# A Nanobody Against a Stress-Response A/B Barrel Protein: Reading an Interface Swap by Swap

The target is a stress-response A/B barrel domain-containing protein from Clostridia, and the binder is a nanobody. Residues are numbered sequentially along each chain as shown.

Target sequence: MTHHIIVKFLDTVSNKEELISQIDVLFSHATEIPGIQHVQTFSSCIDRANRYDLMIKMVFEPEILNVWDSSELHKKWKDDFGKYLAAKTIFDC

Starting nanobody: QVQLVESGGGLVQAGGSLRLSCAASGFTVSDAAMAWYRQAPGKEREWVAAIYVGGGGTKYADSVKGRFTISRDNAKNTVYLQMNSLKPEDTAVYYCYVQYFGKYWGQGTQVTVSA

Predicted structure:
């Protein structure tokens, strides 16, 4: 499956590019988790109000979702970056 | 449509407690950053507390730290403000707020703290 984390940043975030770079560094370690095959981040290319800012794509089999959810990387994602998010949605396919 | 409905305001003696509720519709409260603001008569609306997207934690204005607690109940799609050790200075209309592809406010709930 392909797991997509899609986020919108708060208006109070002054440097989105720096924040995205920090998120990219964190997620660059995701393939160190057994069962996570691929990870990539995508910045939004269109600046309109109804757009998200960042998409994080991860490829793993469905049974790995619980491994991801309980991982230290997932906890660091929430603890370190959750405060910058106005919204988050998940899309799995 | 995003909608926020506050409740739980009222009259309380100084030192007392109240819990405010903000029932949300049109989005899931765990997926959005939410906040409480308040406006006293003759003053500008001021930020009180925030709760961030899941795991992002909470933040409080200095004037309420240690007395107020923001939380959420995902099953009820509701955000709370537990207000303890209330003071006359806490008297205000309290507003629930969300930034969710736009900025949305509730109608407000009156809190009155008597000496």
């Amino acid at each position: 499956m392909t797991h997509h984390i899609i986020v919108k940043f708060l208006d109070t975030v002054s440097n989105k590019e720096e924040l995205i770079s920090q998120i990219d560094v964190l997620f660059s370690h995701a393939t160190e988790i057994p069962g996570i095959q691929h990870v990539q981040t995508f910045s939004s290319c269109i600046d309109r109000a109804n757009r998200y800012d960042l998409m994080i794509k991860m490829v793993f089999e469905p049974e790995i979702l619980n491994v991801w959810d309980s991982s230290e990387l997932h906890k660091k994602w929430k603890d370190d970056f959750g405060k910058y998010l106005a919204a988050k949605t998940i899309f799995d396919c | 449509q995003v909608q926020l409905v506050e409740s739980g305001g009222g009259l309380v003696q100084a030192g007392g407690s109240l819990r405010l509720s903000c029932a949300a519709s049109g989005f899931t409260v765990s997926d959005a950053a939410m906040a409480w603001y308040r406006q006293a008569p003759g003053k500008e609306r001021e930020w009180v507390a925030a709760i961030y997207v899941g795991g992002g934690g909470t933040k409080y204005a200095d004037s309420v730290k240690g007395r107020f607690t923001i939380s959420r109940d995902n099953a009820k799609n509701t955000v709370y403000l537990q207000m303890n050790s209330l003071k006359p200075e806490d008297t205000a209309v309290y507003y629930c707020y969300v930034q969710y592809f736009g900025k949305y406010w509730g109608q407000g709930t009156q809190v009155t703290v008597s000496a």

Structures and binding effects alike are computed, not measured: each effect is inferred from how a structure prediction model scored the interface.

## Around the target's Lys88 and Asp11

The first variant combined Asp31Arg in CDR1, Val53Ile in CDR2 and Gln99Asp in CDR3. In the starting design, Asp31 made a backbone-to-backbone hydrogen bond with target Lys88, and Val53 lay against target Leu85 and Lys88. Gln99 touched target Leu10, Asp11 and Ala86, with hydrogen bonds to both the backbone and the side chain of Asp11. The variant scores below the start, which remained the best design so far. The model gave no trustworthy placement for the changed residues, so their new contacts cannot be described. A likely reason is charge: Arg31 would sit near a lysine and Asp99 near an aspartate, each facing its own sign.

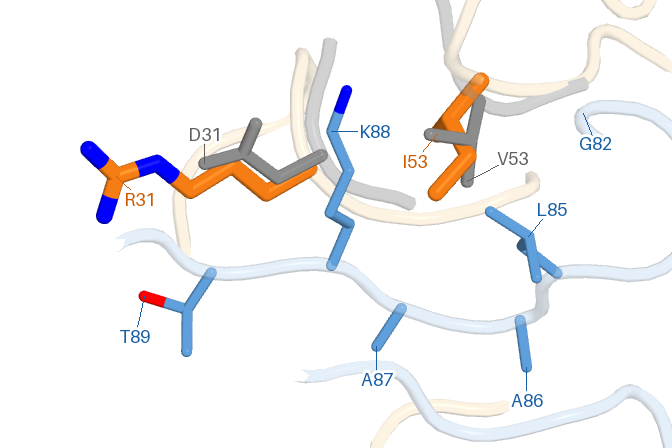
Asp31Arg and Val53Ile in close-up, with the old side chains gray, the new ones orange and target residues, including Leu85, Ala87 and Lys88, blue. Dashes in these pictures mark polar contacts in a single prediction; a bond that most other predictions lack is treated as absent in the text.

The next variant stayed within CDR2: Tyr52Phe, Gly54Glu and Gly55Asn. Tyr52 had rested on target Leu10 and Lys83, while the two glycines only grazed target Lys78, and Gly55 also Asp79. Predicted affinity is about the same, and the swaps were not carried forward. Phe52 kept both of Tyr52's contacts. Glu54 formed a salt bridge with target Lys88 and touched Lys78 and Gly82; Asn55 gained hydrogen bonds to Lys78, through the backbone, and to Asp79. Val53 exchanged its contact with Lys88 for one with Gly82. The contacts do not explain why so many additions brought no predicted gain.

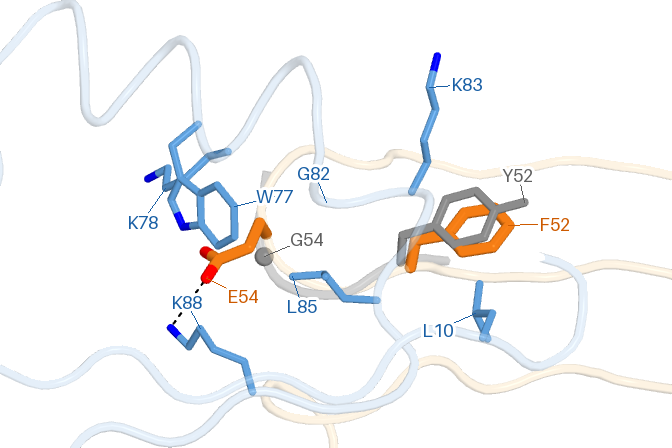
Tyr52Phe and Gly54Glu in close-up, with target Leu10, Lys78, Lys83 and Lys88 among the residues drawn.

Ala33Ile in CDR1 was then paired with Gln99Asn in CDR3, again on the starting design. Ala33 made a backbone-to-backbone hydrogen bond with target Ala86, and Gln99 held Asp11 as before. The pair is predicted to diminish binding, so the start stood. No dependable arrangement emerged for either new residue. Size may be the problem, since isoleucine is bulkier than alanine and asparagine is shorter than glutamine, but the two effects cannot be separated.

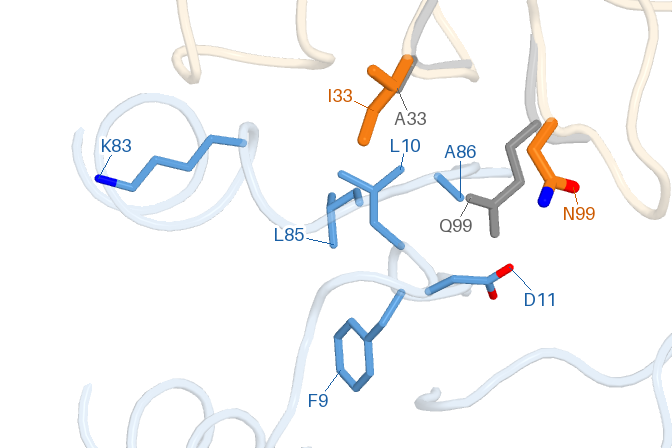
Gln99Asn and Ala33Ile, with the variant laid onto the earlier design's pose, near target Asp11, Leu85 and Ala86.

## The CDR2 loop over the target's helix

Tyr52Phe returned with two different partners, Gly55Pro and Gly56Leu. Tyr52 contacted target Leu10 and Lys83; Gly55 skimmed Lys78 and Asp79, and Gly56 skimmed Lys78, Gly82 and Lys83. This variant scores below the best design so far, which was still the start. Its contacts could not be resolved. Leu56 may suit the spot poorly because its nonpolar side chain offers nothing to the charged ends of the neighbouring lysines, though Pro55 could equally be responsible.

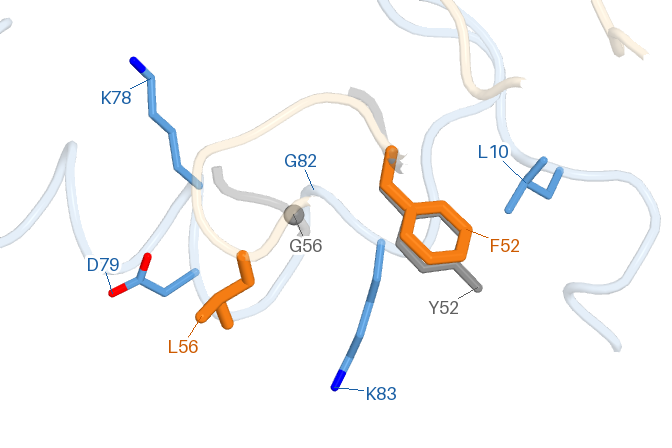
Tyr52Phe and Gly56Leu in close-up, beside target Leu10, Lys78, Gly82 and Lys83.

Another variant kept Tyr52Phe and added Gly54Trp. Before the swaps, Tyr52 lay on target Leu10 and Lys83, and Gly54 did little more than brush Lys78. Together they are predicted to boost binding, and Phe52 and Trp54 were carried forward in the new best design so far. Phe52 preserved the old contacts, while Trp54 reached target Trp77, Lys78, Leu85 and Lys88. Asp31 also gained a salt bridge with Lys88, and Val53 a contact with Gly82. The broad aromatic side chain of Trp54 probably helped by covering surface that glycine left open.

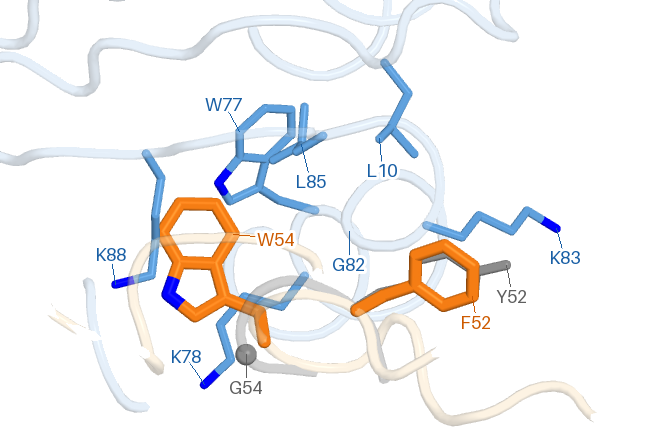
Gly54Trp and Tyr52Phe in close-up, with target Trp77, Lys78, Leu85 and Lys88 among the residues drawn.

On that design, Ala33Leu was combined with Phe52Leu. Ala33 still supplied its backbone hydrogen bond to target Ala86, and Phe52 still covered Leu10 and Lys83. The outcome is a large predicted loss, and the best design so far was unchanged. The model did not place either leucine convincingly. Losing the aromatic ring at position 52 is one plausible cause; the added bulk at position 33 is another.

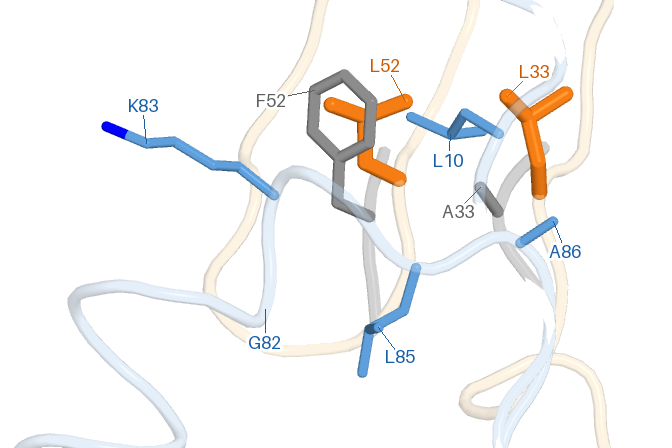
Ala33Leu and Phe52Leu in close-up, near target Leu10, Lys83, Leu85 and Ala86.

## Phe101 beside the target's Asn50 and Tyr52

Ser30Asp in CDR1 was joined by Phe101Gln in CDR3. Ser30 had only a marginal contact with target Lys88, whereas Phe101 lay against target Asn50 and Tyr52. Binding is predicted to be severely diminished, and neither swap was kept. The new contacts remain unknown. Gln101 has no aromatic ring to set against target Tyr52, which may matter, although Asp30 was not tested separately.

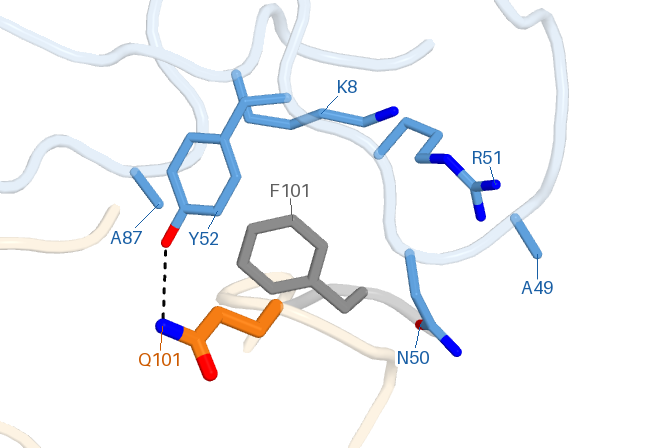
Phe101Gln in close-up, with target Asn50, Arg51 and Tyr52 among the residues drawn.

A further variant paired Gly56Ser in CDR2 with Phe101Lys. Gly56 was close to target Lys78, Gly82 and Lys83 without much contact, and Phe101 was in its usual place by Asn50 and Tyr52. The combination scores far below the best design so far, which was retained. Again no credible pose was available. Lys101 would bring a positive charge to two target residues that carry no negative charge to balance it, a possible reason for the loss.

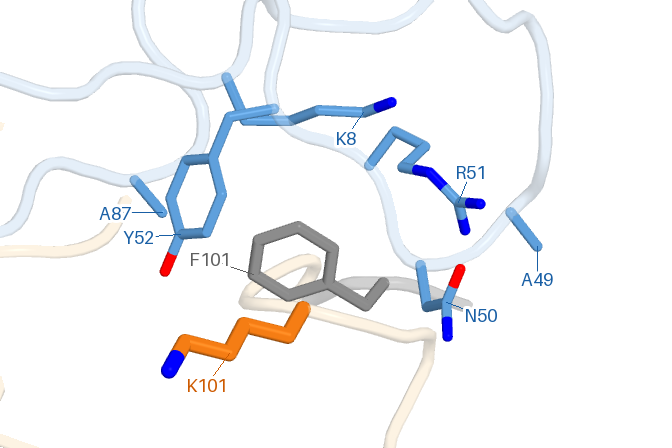
Phe101Lys in close-up, with target Lys8, Asn50 and Tyr52 among the residues drawn.

## Trp54, Gln99 and Ala33

Trp54Phe was tried with Gln99Asn. Trp54 covered target Trp77, Lys78, Leu85 and Lys88; Gln99 touched Asp11 and Ala86 and hydrogen-bonded to Asp11's backbone and side chain. The pair is predicted to be strongly damaging, so Trp54 and Gln99 stayed. The model offered no reliable replacement contacts. Asn99 retains the amide but on a shorter side chain, so it may fall short of Asp11; the smaller ring of Phe54 could also contribute.

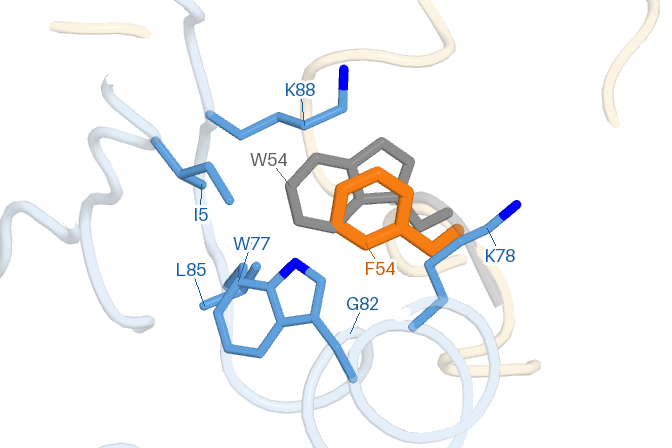
Trp54Phe in close-up, with target Trp77, Lys78, Leu85 and Lys88 among the residues drawn.

Ala33Arg and Gln99Lys came next. Ala33 had its backbone hydrogen bond to target Ala86, and Gln99 its hydrogen bonds to Asp11. Predicted affinity is far lower, and the best design so far did not change. How the new side chains would sit is unclear. Lys99 has the opposite charge to Asp11, yet that did not rescue the pair. Arg33, large and charged where a small alanine had been, is a reasonable suspect.

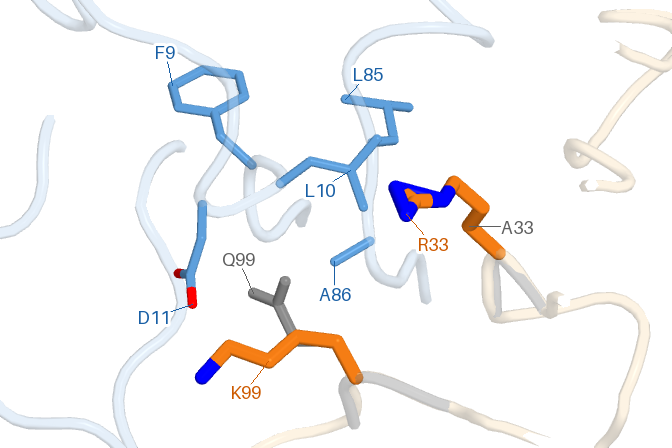
Gln99Lys and Ala33Arg, with the variant laid onto the earlier design's pose, near target Asp11, Leu85 and Ala86.

## The CDR3 aromatics and their neighbours

Three swaps were made together: Ser30Glu, Phe52Leu and Phe101Ala. Ser30 lay near target Lys88, Phe52 on Leu10 and Lys83, and Phe101 on Asn50 and Tyr52. The variant is predicted to bind far less well, and all three original residues were kept. No firm contacts could be assigned. Both Leu52 and Ala101 remove an aromatic ring, which probably matters, but the share of each is unknown.

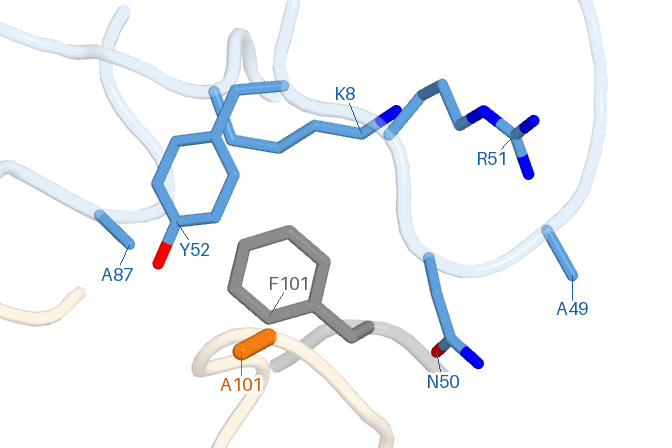
Phe101Ala in close-up, with target Asn50, Arg51 and Tyr52 among the residues drawn.

Gly55Pro was combined with Tyr100Ser. Gly55 made slight contact with target Lys78 and Asp79, and Tyr100 rested on target Ala87. The result is another large predicted drop, leaving the best design so far in place. The new arrangement was not resolved. Serine is much smaller than tyrosine and may leave Ala87 uncovered, though Pro55 confounds that reading.

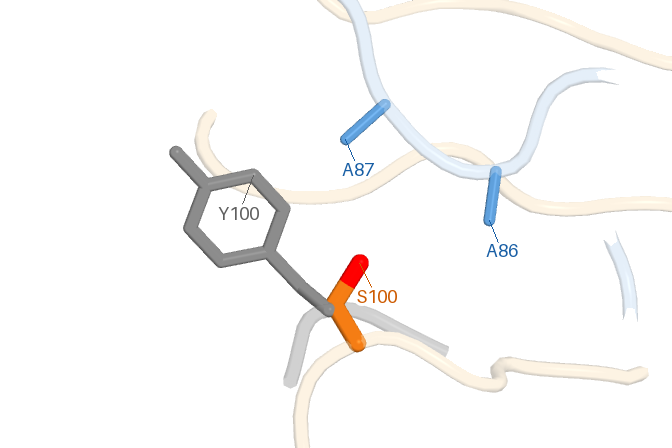
Tyr100Ser in close-up, near target Ala86 and Ala87.

Gly55Leu was then set alongside Phe101Tyr. Gly55 was still only skirting Lys78 and Asp79, with Phe101 against Asn50 and Tyr52. This variant scores far below its parent and was dropped. Tyr101 keeps the ring and adds just a hydroxyl, so the size of the loss is surprising. With no trustworthy pose, the contacts cannot show whether that hydroxyl or Leu55 was to blame.

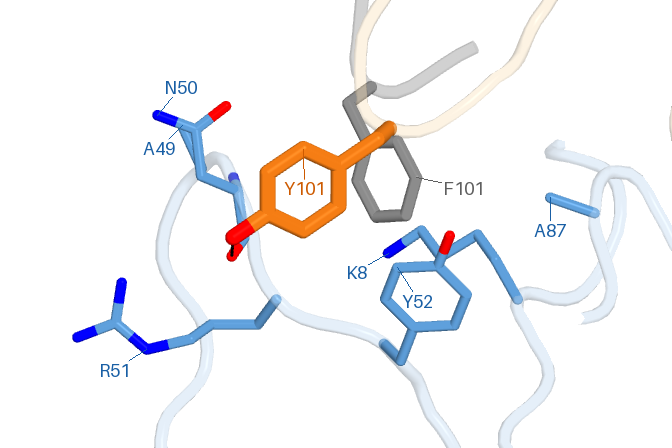
Phe101Tyr in close-up, with target Lys8, Asn50 and Tyr52 among the residues drawn.

Ala33Ile and Phe101Gln, each seen earlier with another partner, were tested together. The residues they replaced supplied the backbone hydrogen bond to target Ala86 and the contacts with Asn50 and Tyr52. Binding is predicted to be greatly diminished; Ala33 and Phe101 remained. Neither new side chain was placed with confidence. Trading a nonpolar ring for a polar amide at position 101 is a likely contributor, with the bulk of Ile33 a second possibility.

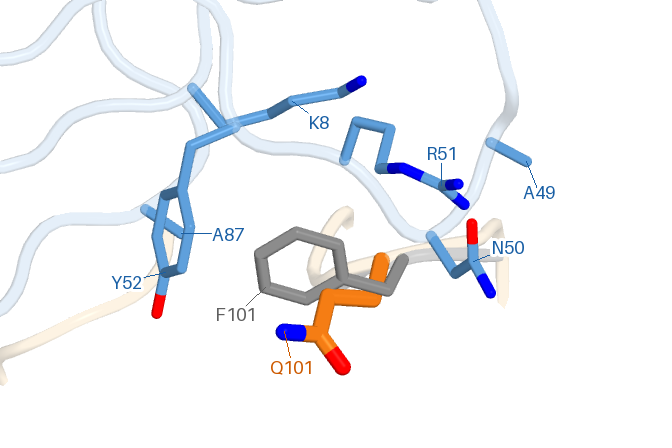
Phe101Gln, with the variant laid onto the earlier design's pose, near target Asn50, Arg51 and Tyr52.

Another triple variant held Phe52Trp, Trp54Asn and Tyr100Ser. Phe52 covered target Leu10 and Lys83, Trp54 covered Trp77, Lys78, Leu85 and Lys88, and Tyr100 touched Ala87. The set is predicted to be severely damaging and was not adopted. Its contacts are undetermined. Trp52 is still aromatic, but Asn54 and Ser100 both give up large rings, and that loss of nonpolar surface may explain the result.

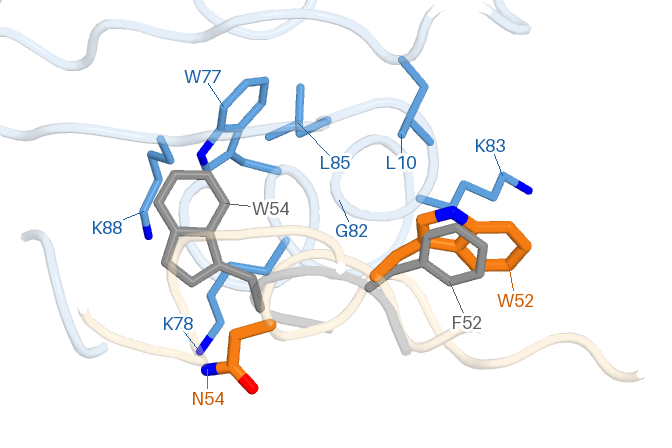
Trp54Asn and Phe52Trp in close-up, with target Leu10, Trp77, Lys83 and Lys88 among the residues drawn.

The next set was Asp31Tyr, Gly56Gln and Phe101Ser. Asp31 now held target Lys88 by both a backbone hydrogen bond and a salt bridge, Gly56 hovered near Lys78, Gly82 and Lys83, and Phe101 met Asn50 and Tyr52. Predicted affinity falls steeply, and the best design so far still carried only Phe52 and Trp54. The model was unsure where the new residues belong. Ser101 is small and polar where a ring had been, a probable weakness, but the other two swaps may share the blame.

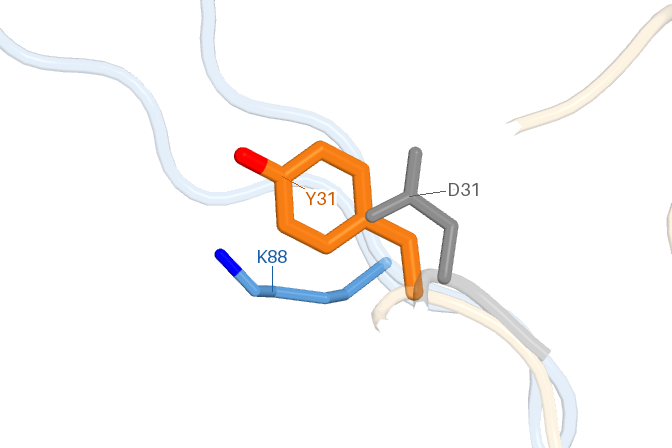
Asp31Tyr in close-up, beside target Lys88.

## CDR1 and CDR2 against Leu85, Lys88 and the helix

Ala33Ser, Phe52Trp and Trp54Gly were introduced together, the last restoring the original glycine. Ala33 had offered only its backbone hydrogen bond to target Ala86; Phe52 lay on Leu10 and Lys83, and Trp54 spanned Trp77, Lys78, Leu85 and Lys88. The variant scores above its parent and became the best design so far, carrying Ser33, Trp52 and Gly54. Ser33 kept the backbone bond, touched Ala86 and added a side-chain hydrogen bond to the backbone of Leu85. Trp52 covered Gly82 and Lys83, and Val53 gained Ala87 but lost Gly82. Gly54 gave up nearly all of Trp54's contacts, and Asp31's salt bridge disappeared. Ser33's small, polar side chain may have helped offset those losses, though no single swap was isolated.

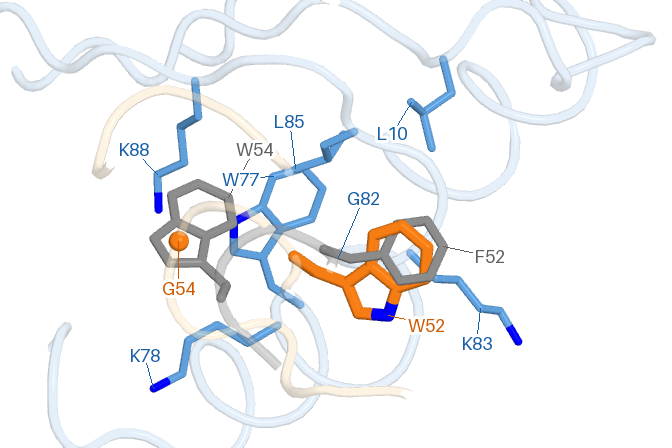
Trp54Gly and Phe52Trp in close-up, with target Trp77, Lys78, Gly82 and Lys83 among the residues drawn.

Asp31Ala, Val53Tyr and Tyr100Phe followed. Asp31 retained its backbone hydrogen bond to target Lys88, Val53 nestled against Leu85, Ala87 and Lys88, and Tyr100 touched Ala87. This is predicted to be highly damaging, so none of the three was carried forward. No new contacts could be read. Tyrosine is far larger than valine and may not fit at position 53, but the other swaps leave that unproven.

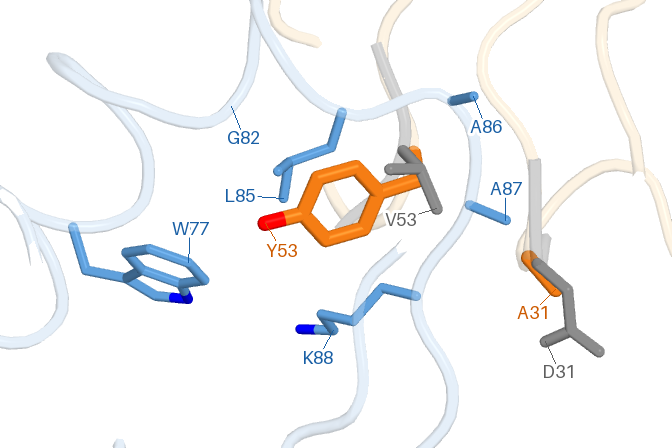
Val53Tyr and Asp31Ala in close-up, with target Leu85, Ala87 and Lys88 among the residues drawn.

Asp31Gly was paired with Gly56Tyr. Asp31 offered target Lys88 a backbone hydrogen bond, and Gly56 made only slight contact with Lys78 and Gly82. The pair is predicted to be advantageous, and both swaps were kept. Gly31 preserved the backbone bond. Tyr56 hydrogen-bonded to target Trp77 and touched Trp77, Lys78, Gly82, Leu85 and Lys88. Its large aromatic side chain, with a polar hydroxyl, probably accounts for much of the gain, although Gly31 was not tested alone.

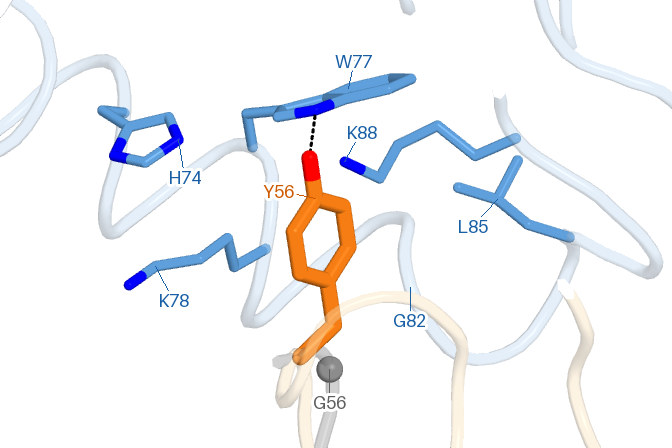
Gly56Tyr in close-up, with target Trp77, Lys78, Leu85 and Lys88 among the residues drawn.

## The complete interface

That last variant is the overall best. It differs from the start by Asp31Gly, Ala33Ser, Tyr52Trp and Gly56Tyr, and scores far above it, with moderate confidence in the predicted interface.

Final nanobody: QVQLVESGGGLVQAGGSLRLSCAASGFTVSGASMAWYRQAPGKEREWVAAIWVGGYGTKYADSVKGRFTISRDNAKNTVYLQMNSLKPEDTAVYYCYVQYFGKYWGQGTQVTVSA

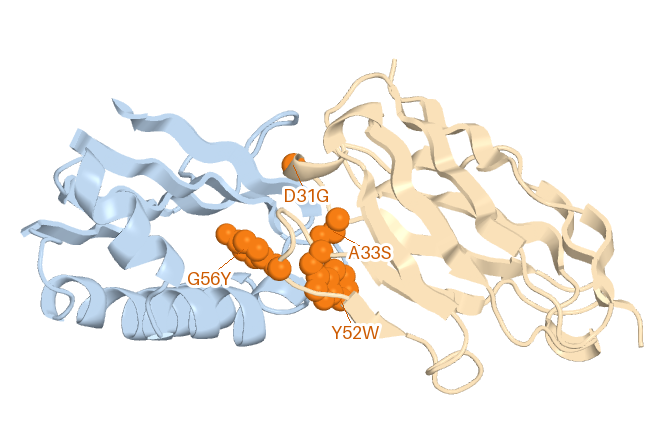
The whole final complex, with the target pale blue, the binder pale orange and the side chains that differ from the start shown as orange spheres.

## What this target wants from a binder

The predictions favor a CDR3 that keeps Gln99, Tyr100 and Phe101. Gln99 hydrogen-bonds to target Asp11, and every replacement tried (Asp, Asn, Lys) came with a loss. Phe101 lies by target Asn50 and Tyr52; all its replacements, even Tyr, accompanied large losses. Tyr100 covers Ala87, and Ser or Phe there fared badly too. These swaps always had partners, so the pattern is suggestive, not proof. Lys103, never varied, forms a salt bridge with Asp11 and is sensibly left alone.

In CDR1, position 33 appears to want a small residue: Ser was in a successful variant, while Ile, Leu and Arg were not. Position 31 needs its backbone bond to Lys88 more clearly than any particular side chain, since Gly was accepted.

In CDR2, an aromatic residue suits position 52, and a compact Val suits position 53, where Ile and Tyr appeared only in losing variants. The target's helix, around Trp77, Lys78 and Gly82, favors one large aromatic reaching over it, from position 54 or, in the final design, from Tyr56. Pro or Leu at position 55 is best avoided, with the caution that neither was tested alone. Extra polar contacts are no guarantee: Glu54 and Asn55 added several without a predicted gain.